The starting design is a 117-residue nanobody, and it has no well-defined seat on its target: the modelling cannot place it with confidence. That target is a DUF1795 domain-containing protein from a Planctomycetaceae bacterium, possibly just one domain of it. Every structure and outcome here is predicted, and none comes from measurement.

Target sequence: MVATRSRKSVTRRTGAVVVSLVVLAAGCDSRPSAPALRDSAVYTNEDAGLKFLVPTGWTCSASAVLPSQIEREIVLAQWRMRTPVQGASVEILCFDKEQRFDLHRYHSGPSHGSKQWNSQTDPAEITINGNSATRLTYVAEISGTEMRKHVVCFRRGLRVFSFIGLFYDNDEKAEQQLQRALDSIQWQG

Starting nanobody: QVQLVESGGGLVQAGGSLRLSCAASGISNSDNTMAWYRQDPGKQRALVARINPLGKTKYDDSVKGRFTISRDNAKNTVHLQMNSLKPEDTAVYYCNADLILSGVQYWGQGTQVTVSS

Computed backbone of the complex, before any changes:
């Protein structure tokens, strides 16, 4: 019974060589690696093949697949984080779009009470744990408050997954926590 | 359950003062942008004064120097001190909370301010 736990685990040997049993549970990965987040909970979405580390202090506000008001858009999860400034929110969206879909046009549009989000930097192509992503950063003034929206988008087959952080302009803690969580993202498949 | 309850309205003669209060429950007013709007008959609500979570304020030009928005965190209330009132200030005044991180706004029921000549 217990054999399951210890043996694997760490160094995988798919060995057809091991006559009795190629034992190491193949592909059962441990949590994503991120030293600054080693005590953090793991978010896992099996259908998407997605894992990442949720920083301590993030409070889940939605963790089930929810229909959006926008057709073919699904909110996979949402969190709030408390910060010394005034807090932040993080969400993951999933939507089906064609390969030529304009991520900037989509994410610069109305959201969170703003009619438009202005680019803070040029879009950047980045790599997170071997996977290509697009980083988009925005600013907007909402009800007299300057807000920042950071978006990291992954194209996975016919789907786009957007990780969206919304925080106050001068909230360095929220920005750091978001970036650390994003750096822990792992995809299977 | 979020509620905003206004008080302090009433009838006052021109040149007088009123202090409007908005008691919030279900949210912390210090975490959100709070505002006072006015509504004239047949018109849309118009911003009178706003205070964001960092304490930054904005006023409509017609009330600058006469009205002051302030926050009392201990009582979870927001106030509008209205001095040197004019007949043109007559309107229904509404408290508003803008929960930017949630994309939701809440409104109170309004309080009547009437300024007589």
């Amino acid at each position: 019974m217990v054999a399951t736990r210890s043996r694997k685990s760490v160094t995988r040997r798919t060995g057809a060589v091991v006559v009795s049993l190629v034992v190491l549970a193949a592909g059962c990965d441990s949590r994503p690696s991120a030293p600054a987040l080693r005590d953090s909970a793991v978010y896992t979405n099996e259908d998407a093949g997605l894992k990442f580390l949720v920083p301590t202090g993030w409070t889940c506000s939605a963790s089930a697949v929810l229909p959006s008001q926008i057709e073919r858009e699904i909110v996979l999860a949402q969190w709030r984080m408390r910060t010394p400034v005034q807090g932040a929110s993080v969400e993951i969206l999933c939507f089906d779009k064609e390969q030529r879909f304009d991520l900037h046009r989509y994410h610069s549009g109305p959201s969170h009470g703003s009619k438009q989000w202005n680019s803070q930097t040029d879009p950047a192509e980045i790599t997170i744990n071997g996977n290509s992503a697009t980083r988009l950063t925005y600013v907007a003034e909402i009800s007299g408050t300057e807000m920042r929206k950071h978006v990291v988008c992954f194209r996975r087959g016919l789907r786009v997954f957007s990780f969206i952080g919304l925080f106050y302009d001068n909230d360095e803690k929220a920005e750091q926590q978001l970036q650390r969580a994003l750096d822990s993202i792992q995809w299977q498949g | 359950q979020v509620q905003l309850v206004e008080s302090g309205g009433g009838l006052v003669q021109a040149g007088g003062s009123l202090r409007l209060s908005c008691a919030a429950s279900g949210i912390s007013n210090s975490d959100n942008t709070m505002a006072w709007y006015r509504q004239d008959p047949g018109k849309q609500r118009a911003l009178v004064a706003r205070i964001n979570p960092l304490g930054k304020t904005k006023y409509d030009d017609s009330v600058k120097g006469r009205f002051t928005i302030s926050r009392d965190n201990a009582k979870n209330t927001v106030h509008l001190q209205m001095n040197s009132l004019k007949p043109e200030d007559t309107a229904v005044y509404y408290c508003n909370a803008d929960l930017i991180l949630s994309g939701v706004q809440y409104w109170g029921q309004g309080t009547q301010v009437t300024v007589s000549s």

Numbering runs sequentially along each chain, not by an antibody scheme. Each step makes substitutions in the nanobody's parent sequence, meaning the best design so far.

## Step 1: Positions 31 and 103

Is Asp31Ser + Gly103Glu predicted to gain or lose affinity? It loses affinity. An acid leaves CDR1 and another replaces a flexible glycine in CDR3. Neither design docks reliably, so contacts offer no explanation.

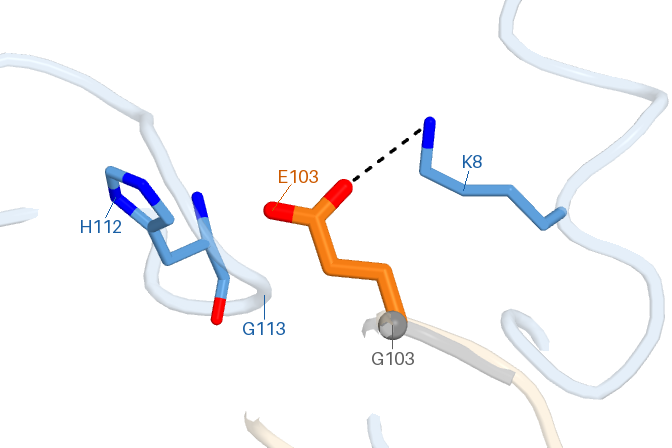
Gly103Glu with target Lys8, His112 and Gly113, the parent overlaid on the variant's pose; in close-ups, old side chains are gray, new ones orange and target residues blue. Throughout, dashed lines are the polar contacts of just the one model drawn; a bond that most other predictions lack is treated as absent in the text.

## Step 2: Positions 52 and 98

Does Asn52Val + Asp98Asn improve modelled binding? No, it is a regression. CDR2 trades a polar amide for a branched hydrophobe and CDR3 sheds a negative charge, while the nanobody's placement stays uncertain.

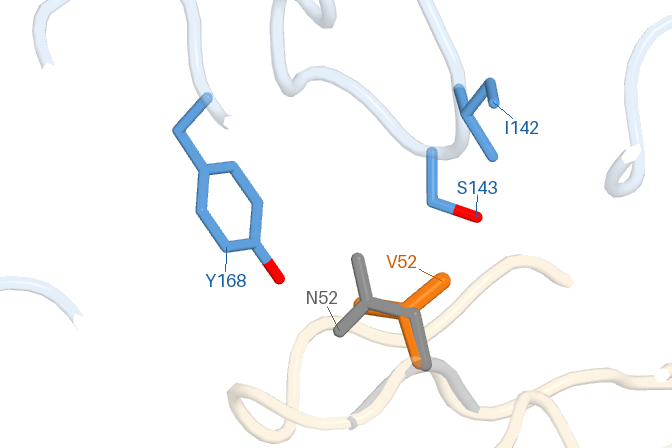
Asn52Val with target Ile142, Ser143 and Tyr168, the parent overlaid on the variant's pose.

## Step 3: Positions 30 and 100

If only predicted gains are worth keeping, does Ser30Ile + Ile100Phe qualify? It doesn't; binding goes down. Both CDR1 and CDR3 acquire nonpolar bulk, yet no dependable interface appears.

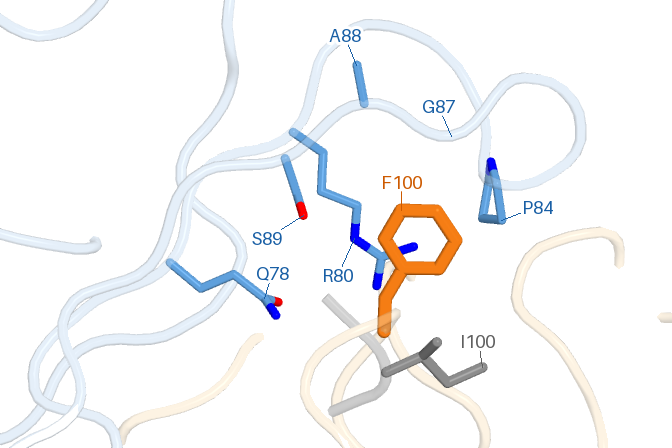
Ile100Phe with target Gln78, Arg80, Pro84 and Gly87 through Ser89, the parent overlaid on the variant's pose.

## Step 4: Positions 50 and 100

Would Arg50Tyr + Ile100Leu tighten or loosen the predicted grip? Loosen it. An aromatic ring replaces a positive charge in CDR2, and a CDR3 side chain changes its branching. Without a trustworthy pose, the cause is unclear.

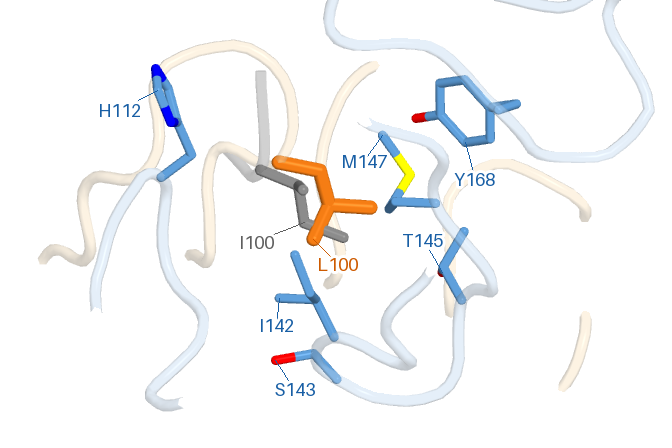
Ile100Leu with target His112, Ile142, Ser143, Thr145, Met147 and Tyr168.

## Step 5: Positions 30 and 52

Does Ser30His + Asn52Arg make the modelled association less stable? Yes, it does. Larger polar side chains in CDR1 and CDR2 still leave the nanobody without a definite site.

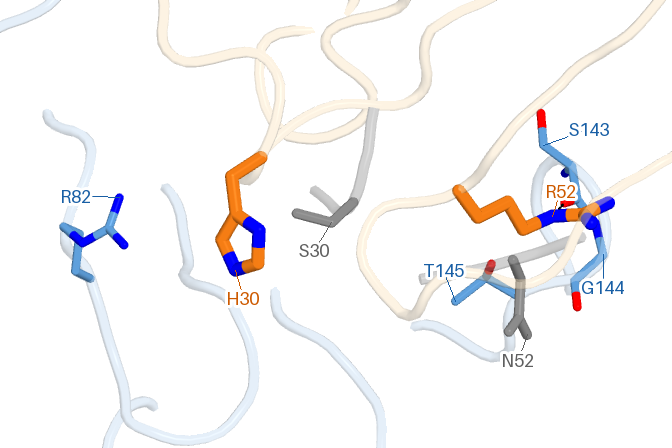
Ser30His + Asn52Arg with target Arg82, Ser143, Gly144 and Thr145.

## Step 6: Positions 30 and 33

Does predicted affinity rise or fall with Ser30Asp + Thr33Lys? It falls. Two small hydroxyl side chains in CDR1 become opposite charges, and there are no reliable contacts to interpret.

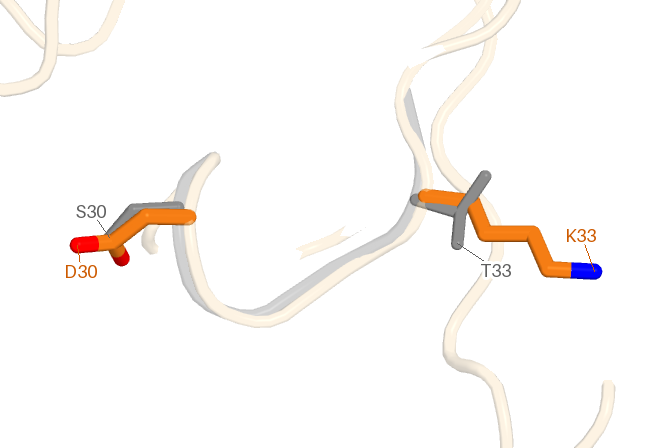
Ser30Asp + Thr33Lys, the parent overlaid on the variant's pose, with no target residue close enough to draw.

## Step 7: Positions 101 and 102

Is Leu101Tyr + Ser102Lys expected to bind better? No, worse. CDR3 takes on an aromatic ring and a positive charge side by side, but the docking remains unresolved.

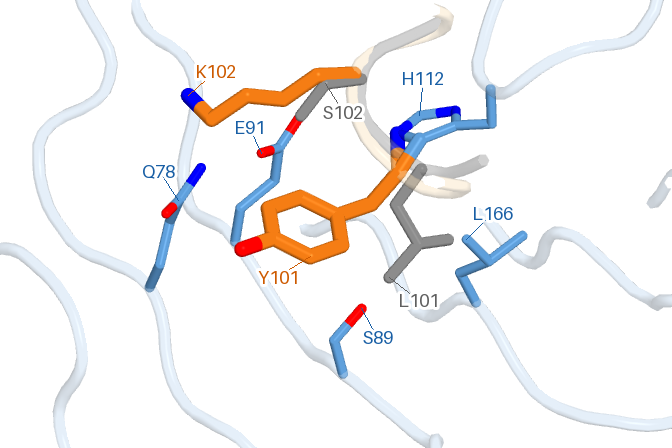
Leu101Tyr + Ser102Lys with target Gln78, Ser89, Glu91, His112 and Leu166, the parent overlaid on the variant's pose.

## Step 8: Positions 30 and 101

Does Ser30Gly + Leu101Asp earn a place on predicted binding? It doesn't; binding drops. CDR1 gains backbone freedom and a CDR3 hydrophobe becomes an acid, again with no convincing pose. The starting design remains the parent sequence.

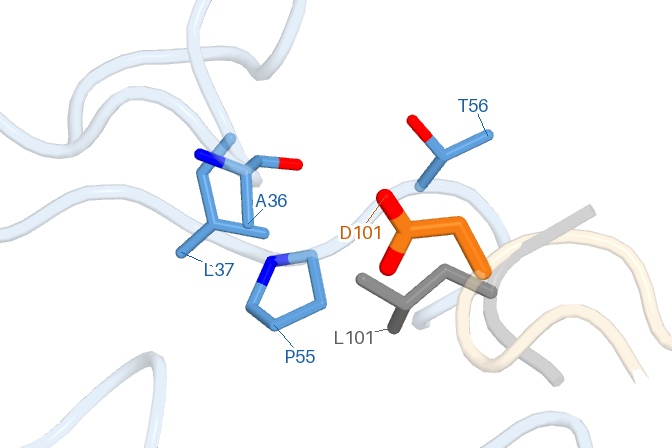
Leu101Asp with target Ala36, Leu37, Pro55 and Thr56, the parent overlaid on the variant's pose.

## Step 9: Positions 54 and 103

Would Leu54Phe + Gly103Glu strengthen or weaken the modelled hold? Strengthen it, and both substitutions are carried forward.

The nanobody now has a confident pose. Phe54 in CDR2 rests against target Val85, Gln86 and Tyr168, while Glu103 in CDR3 lies against target His112 and hydrogen-bonds to it. A broad ring and a new polar contact plausibly anchor the two loops. Gly103Glu also appeared in the losing pair of step 1, so its company seems to matter, but neither substitution is tested alone.

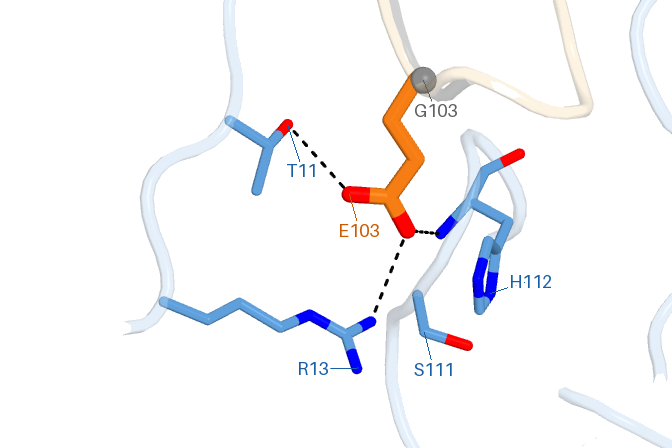
Gly103Glu with target Thr11, Arg13, Ser111 and His112, the parent overlaid on the variant's pose.

## Step 10: Positions 50 and 56

Is Arg50Ser + Lys56Tyr predicted to destabilize the complex? Yes, severely, and the pose becomes uncertain again.

In the parent sequence, Arg50 lies against target Ser143 and hydrogen-bonds to its backbone, while Lys56 only grazes target Glu141 and Gly144. Serine probably cannot match arginine's reach, and CDR2 also loses two positive charges near an acidic target residue. Either could contribute.

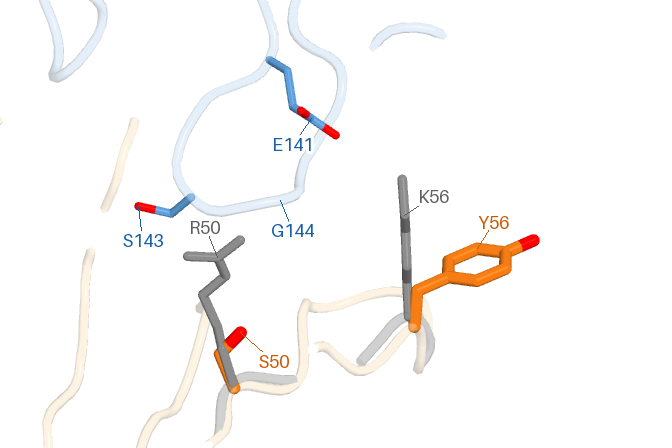
Arg50Ser + Lys56Tyr with target Glu141, Ser143 and Gly144, the variant overlaid on the parent's pose.

## Step 11: Positions 98 and 102

Does Asp98His + Ser102Glu gain or lose computed affinity? It gains a great deal and becomes the parent sequence.

His98 keeps the hydrogen bond that aspartate made to target Ser143 and adds packing against it. Ser102 hydrogen-bonded to target Arg80; Glu102 forms a salt bridge with it, the carboxylate being a natural partner for arginine. The pose also shifts, and the nanobody's Asn52 picks up a hydrogen bond to target Thr145. The gain may draw on all of these.

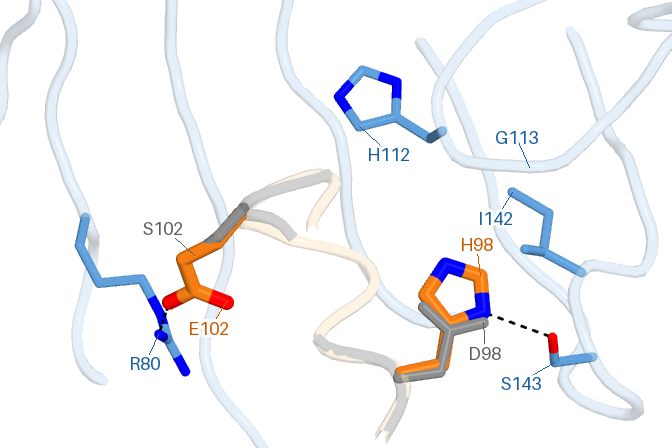
Asp98His + Ser102Glu with target Arg80, His112, Gly113, Ile142 and Ser143.

## Step 12: Positions 31 and 101

Does Asp31Ser + Leu101Phe represent a predicted improvement? Yes, and both substitutions stay.

Asp31 only brushed target Gln86 and Tyr168, whereas Ser31 nestles against target Pro84 and hydrogen-bonds to its backbone. Leu101 already touched target Arg80, Gly87, Ala88, Leu166 and Tyr168. Phe101 keeps those neighbors and reaches Met147 and Phe167 too, suggesting that the larger ring fills this mostly nonpolar patch better, though the credit cannot be divided.

As the pose shifts, the nanobody's Tyr106 meets target Ala3. Its Pro53 and Phe54 leave target Gln86, and Phe54 also leaves Val85.

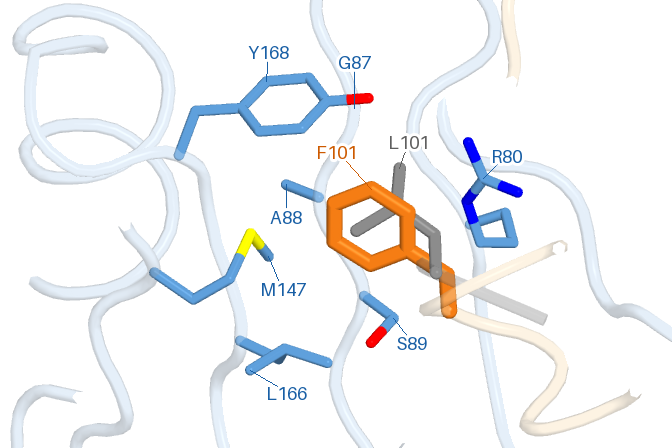
Leu101Phe with target Arg80, Gly87, Ala88, Ser89, Met147, Leu166 and Tyr168.

## Step 13: Positions 102 and 103

With a predicted gain as the bar, does Glu102Arg + Glu103Pro clear it? It doesn't; binding falls sharply, and the model can no longer place the nanobody.

Glu102 was paired with target Arg80, which an arginine would likely repel. Glu103 lay against target Ser111 and His112 and hydrogen-bonded to the His112 backbone. Proline cannot donate a hydrogen bond and restricts the loop's shape, so both substitutions are suspects.

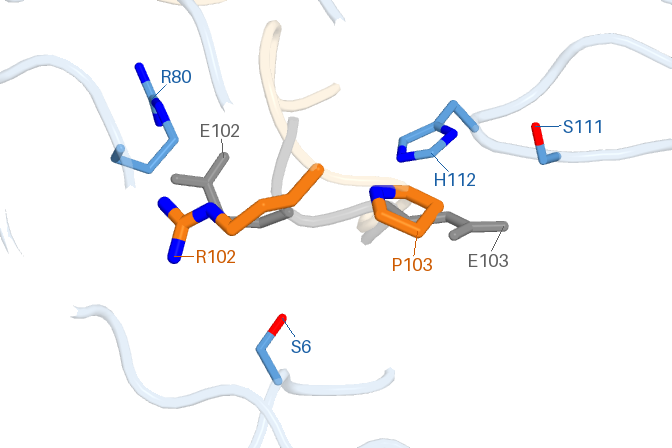
Glu102Arg + Glu103Pro with target Ser6, Arg80, Ser111 and His112, the variant overlaid on the parent's pose.

## Step 14: Positions 52 and 53

Would Asn52Ser + Pro53Lys tighten or loosen the expected grip? Loosen it.

Asn52 hydrogen-bonded to the backbone of target Gly144, but the shorter serine merely skims that loop. Pro53 had little contact with target Thr145 and Tyr168; Lys53 packs against Val85 and Tyr168 and hydrogen-bonds to the Val85 backbone.

Elsewhere, the nanobody's Thr33 gains a hydrogen bond to the target's Ser143 backbone, Arg50 loses its own, and Lys56 forms a salt bridge with target Glu141. The new contacts apparently fail to repay the lost bonds, or perhaps the lost rigidity of proline.

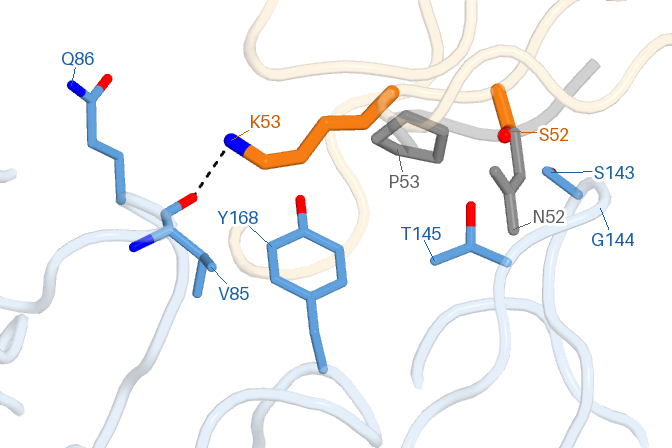
Asn52Ser + Pro53Lys with target Val85, Gln86, Ser143, Gly144, Thr145 and Tyr168.

## Step 15: Positions 52 and 106

Does Asn52Asp + Tyr106Leu make the computed association less stable? Yes, much less stable.

Asp52 hydrogen-bonds to target Thr145 but loses the bond to the Gly144 backbone, perhaps because it lacks asparagine's donor group. In CDR3, Leu106 finds no lasting contact where tyrosine leaned on target Ala3. The nanobody's Pro53 gains packing against target Tyr168, which evidently does not compensate. Every replacement of Asn52 has fared worse, though always alongside another substitution.

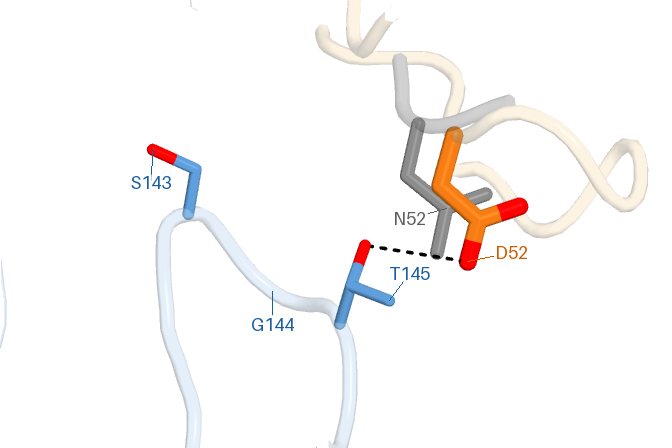
Asn52Asp with target Ser143, Gly144 and Thr145.

## Step 16: Positions 33 and 57

Is Thr33Val + Thr57Ile expected to gain or lose affinity? It gains, and becomes the parent sequence.

Valine has threonine's shape with a methyl in place of the hydroxyl, and both sit against target Ser143. Position 57 in CDR2 makes no consistent target contact before or after. The differences lie elsewhere: Lys56 forms a salt bridge with target Glu141 and Phe101 reaches target Ser89, while His98 stops packing against Ser143. The benefit may be indirect, as the substituted residues' own contacts do not explain it.

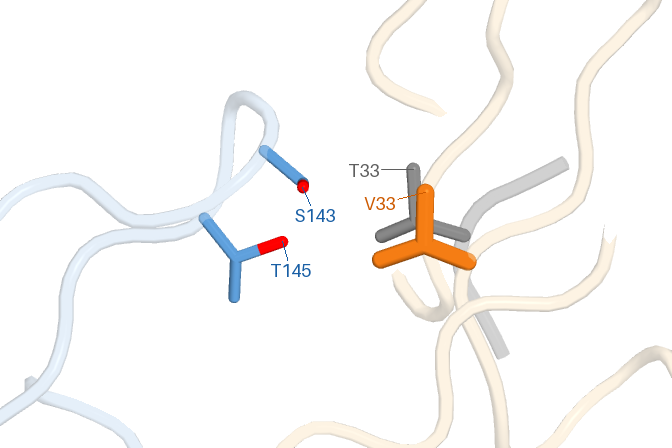
Thr33Val with target Ser143 and Thr145.

## Step 17: Positions 54 and 104

Does Phe54Asn + Val104Met improve predicted binding? No, it is a large regression.

Phe54 packed against target Tyr168, and the small, polar asparagine keeps no steady contact. Met104 lies against target Arg5 just as valine did, and the nanobody's Glu103 gains a hydrogen bond to target His112. Losing the contact between two aromatic residues is the likelier cause, although methionine may share the blame.

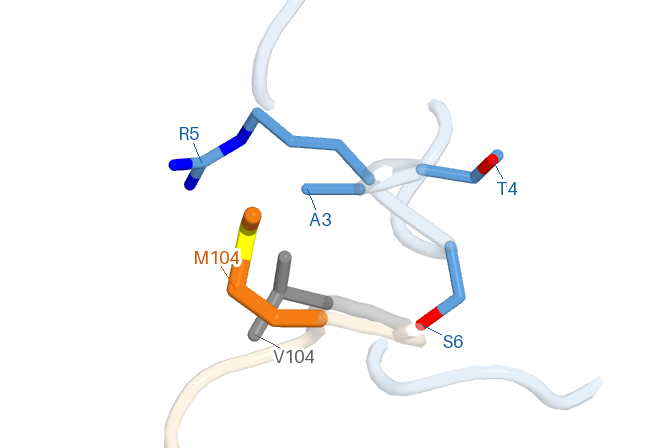
Val104Met with target Ala3, Thr4, Arg5 and Ser6.

## What this target wants

The best design comes from step 16 and carries Asp31Ser + Thr33Val + Leu54Phe + Thr57Ile + Asp98His + Leu101Phe + Ser102Glu + Gly103Glu. It has a confidently modelled interface and is predicted to bind far better than the start.

Final nanobody: QVQLVESGGGLVQAGGSLRLSCAASGISNSSNVMAWYRQDPGKQRALVARINPFGKIKYDDSVKGRFTISRDNAKNTVHLQMNSLKPEDTAVYYCNAHLIFEEVQYWGQGTQVTVSS

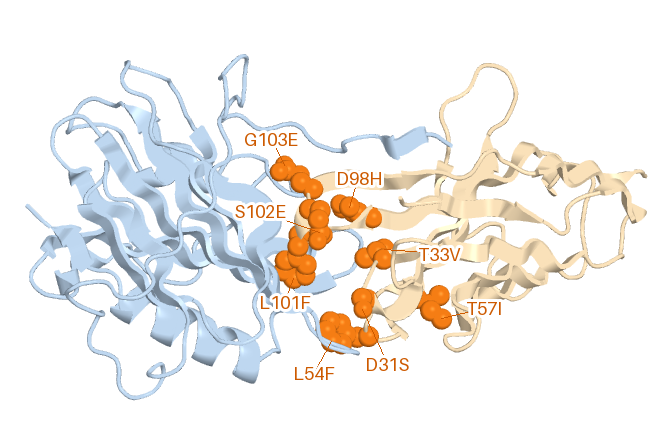
The final complex, with the target pale blue, the nanobody pale orange and side chains that differ from the start as orange spheres.

The predictions favor a nonpolar center. The nanobody's Phe101 covers the target strands around Gly87, Ala88, Met147 and Leu166 through Tyr168, with Ile100 alongside on Ile142, Thr145 and Met147. Pro53 and the aromatic Phe54 both rest on target Tyr168, to which the backbone of Ser31 hydrogen-bonds.

Around that center, they favor matched charges and hydrogen bonds. Glu102 pairs with target Arg80 and Arg82, Lys56 pairs with target Glu141, and Glu103 bonds to the backbone of target His112. The target's Ser143 to Thr145 stretch takes hydrogen bonds from the long Arg50, the amide of Asn52 and His98, with the small Val33 packed beside them.

The target's N-terminus supplies another edge. Its Thr4 and Val2 pair backbone to backbone with the nanobody's Gln105 and Trp107, while Val104 and the aromatic Tyr106 lie against its Arg5 and Ala3.

The predictions disfavor a positive charge at nanobody position 102, proline at 103, a small polar residue at 54, and replacing Arg50, Asn52 or Tyr106. Because every substitution came in a pair, each of these warnings is an inference.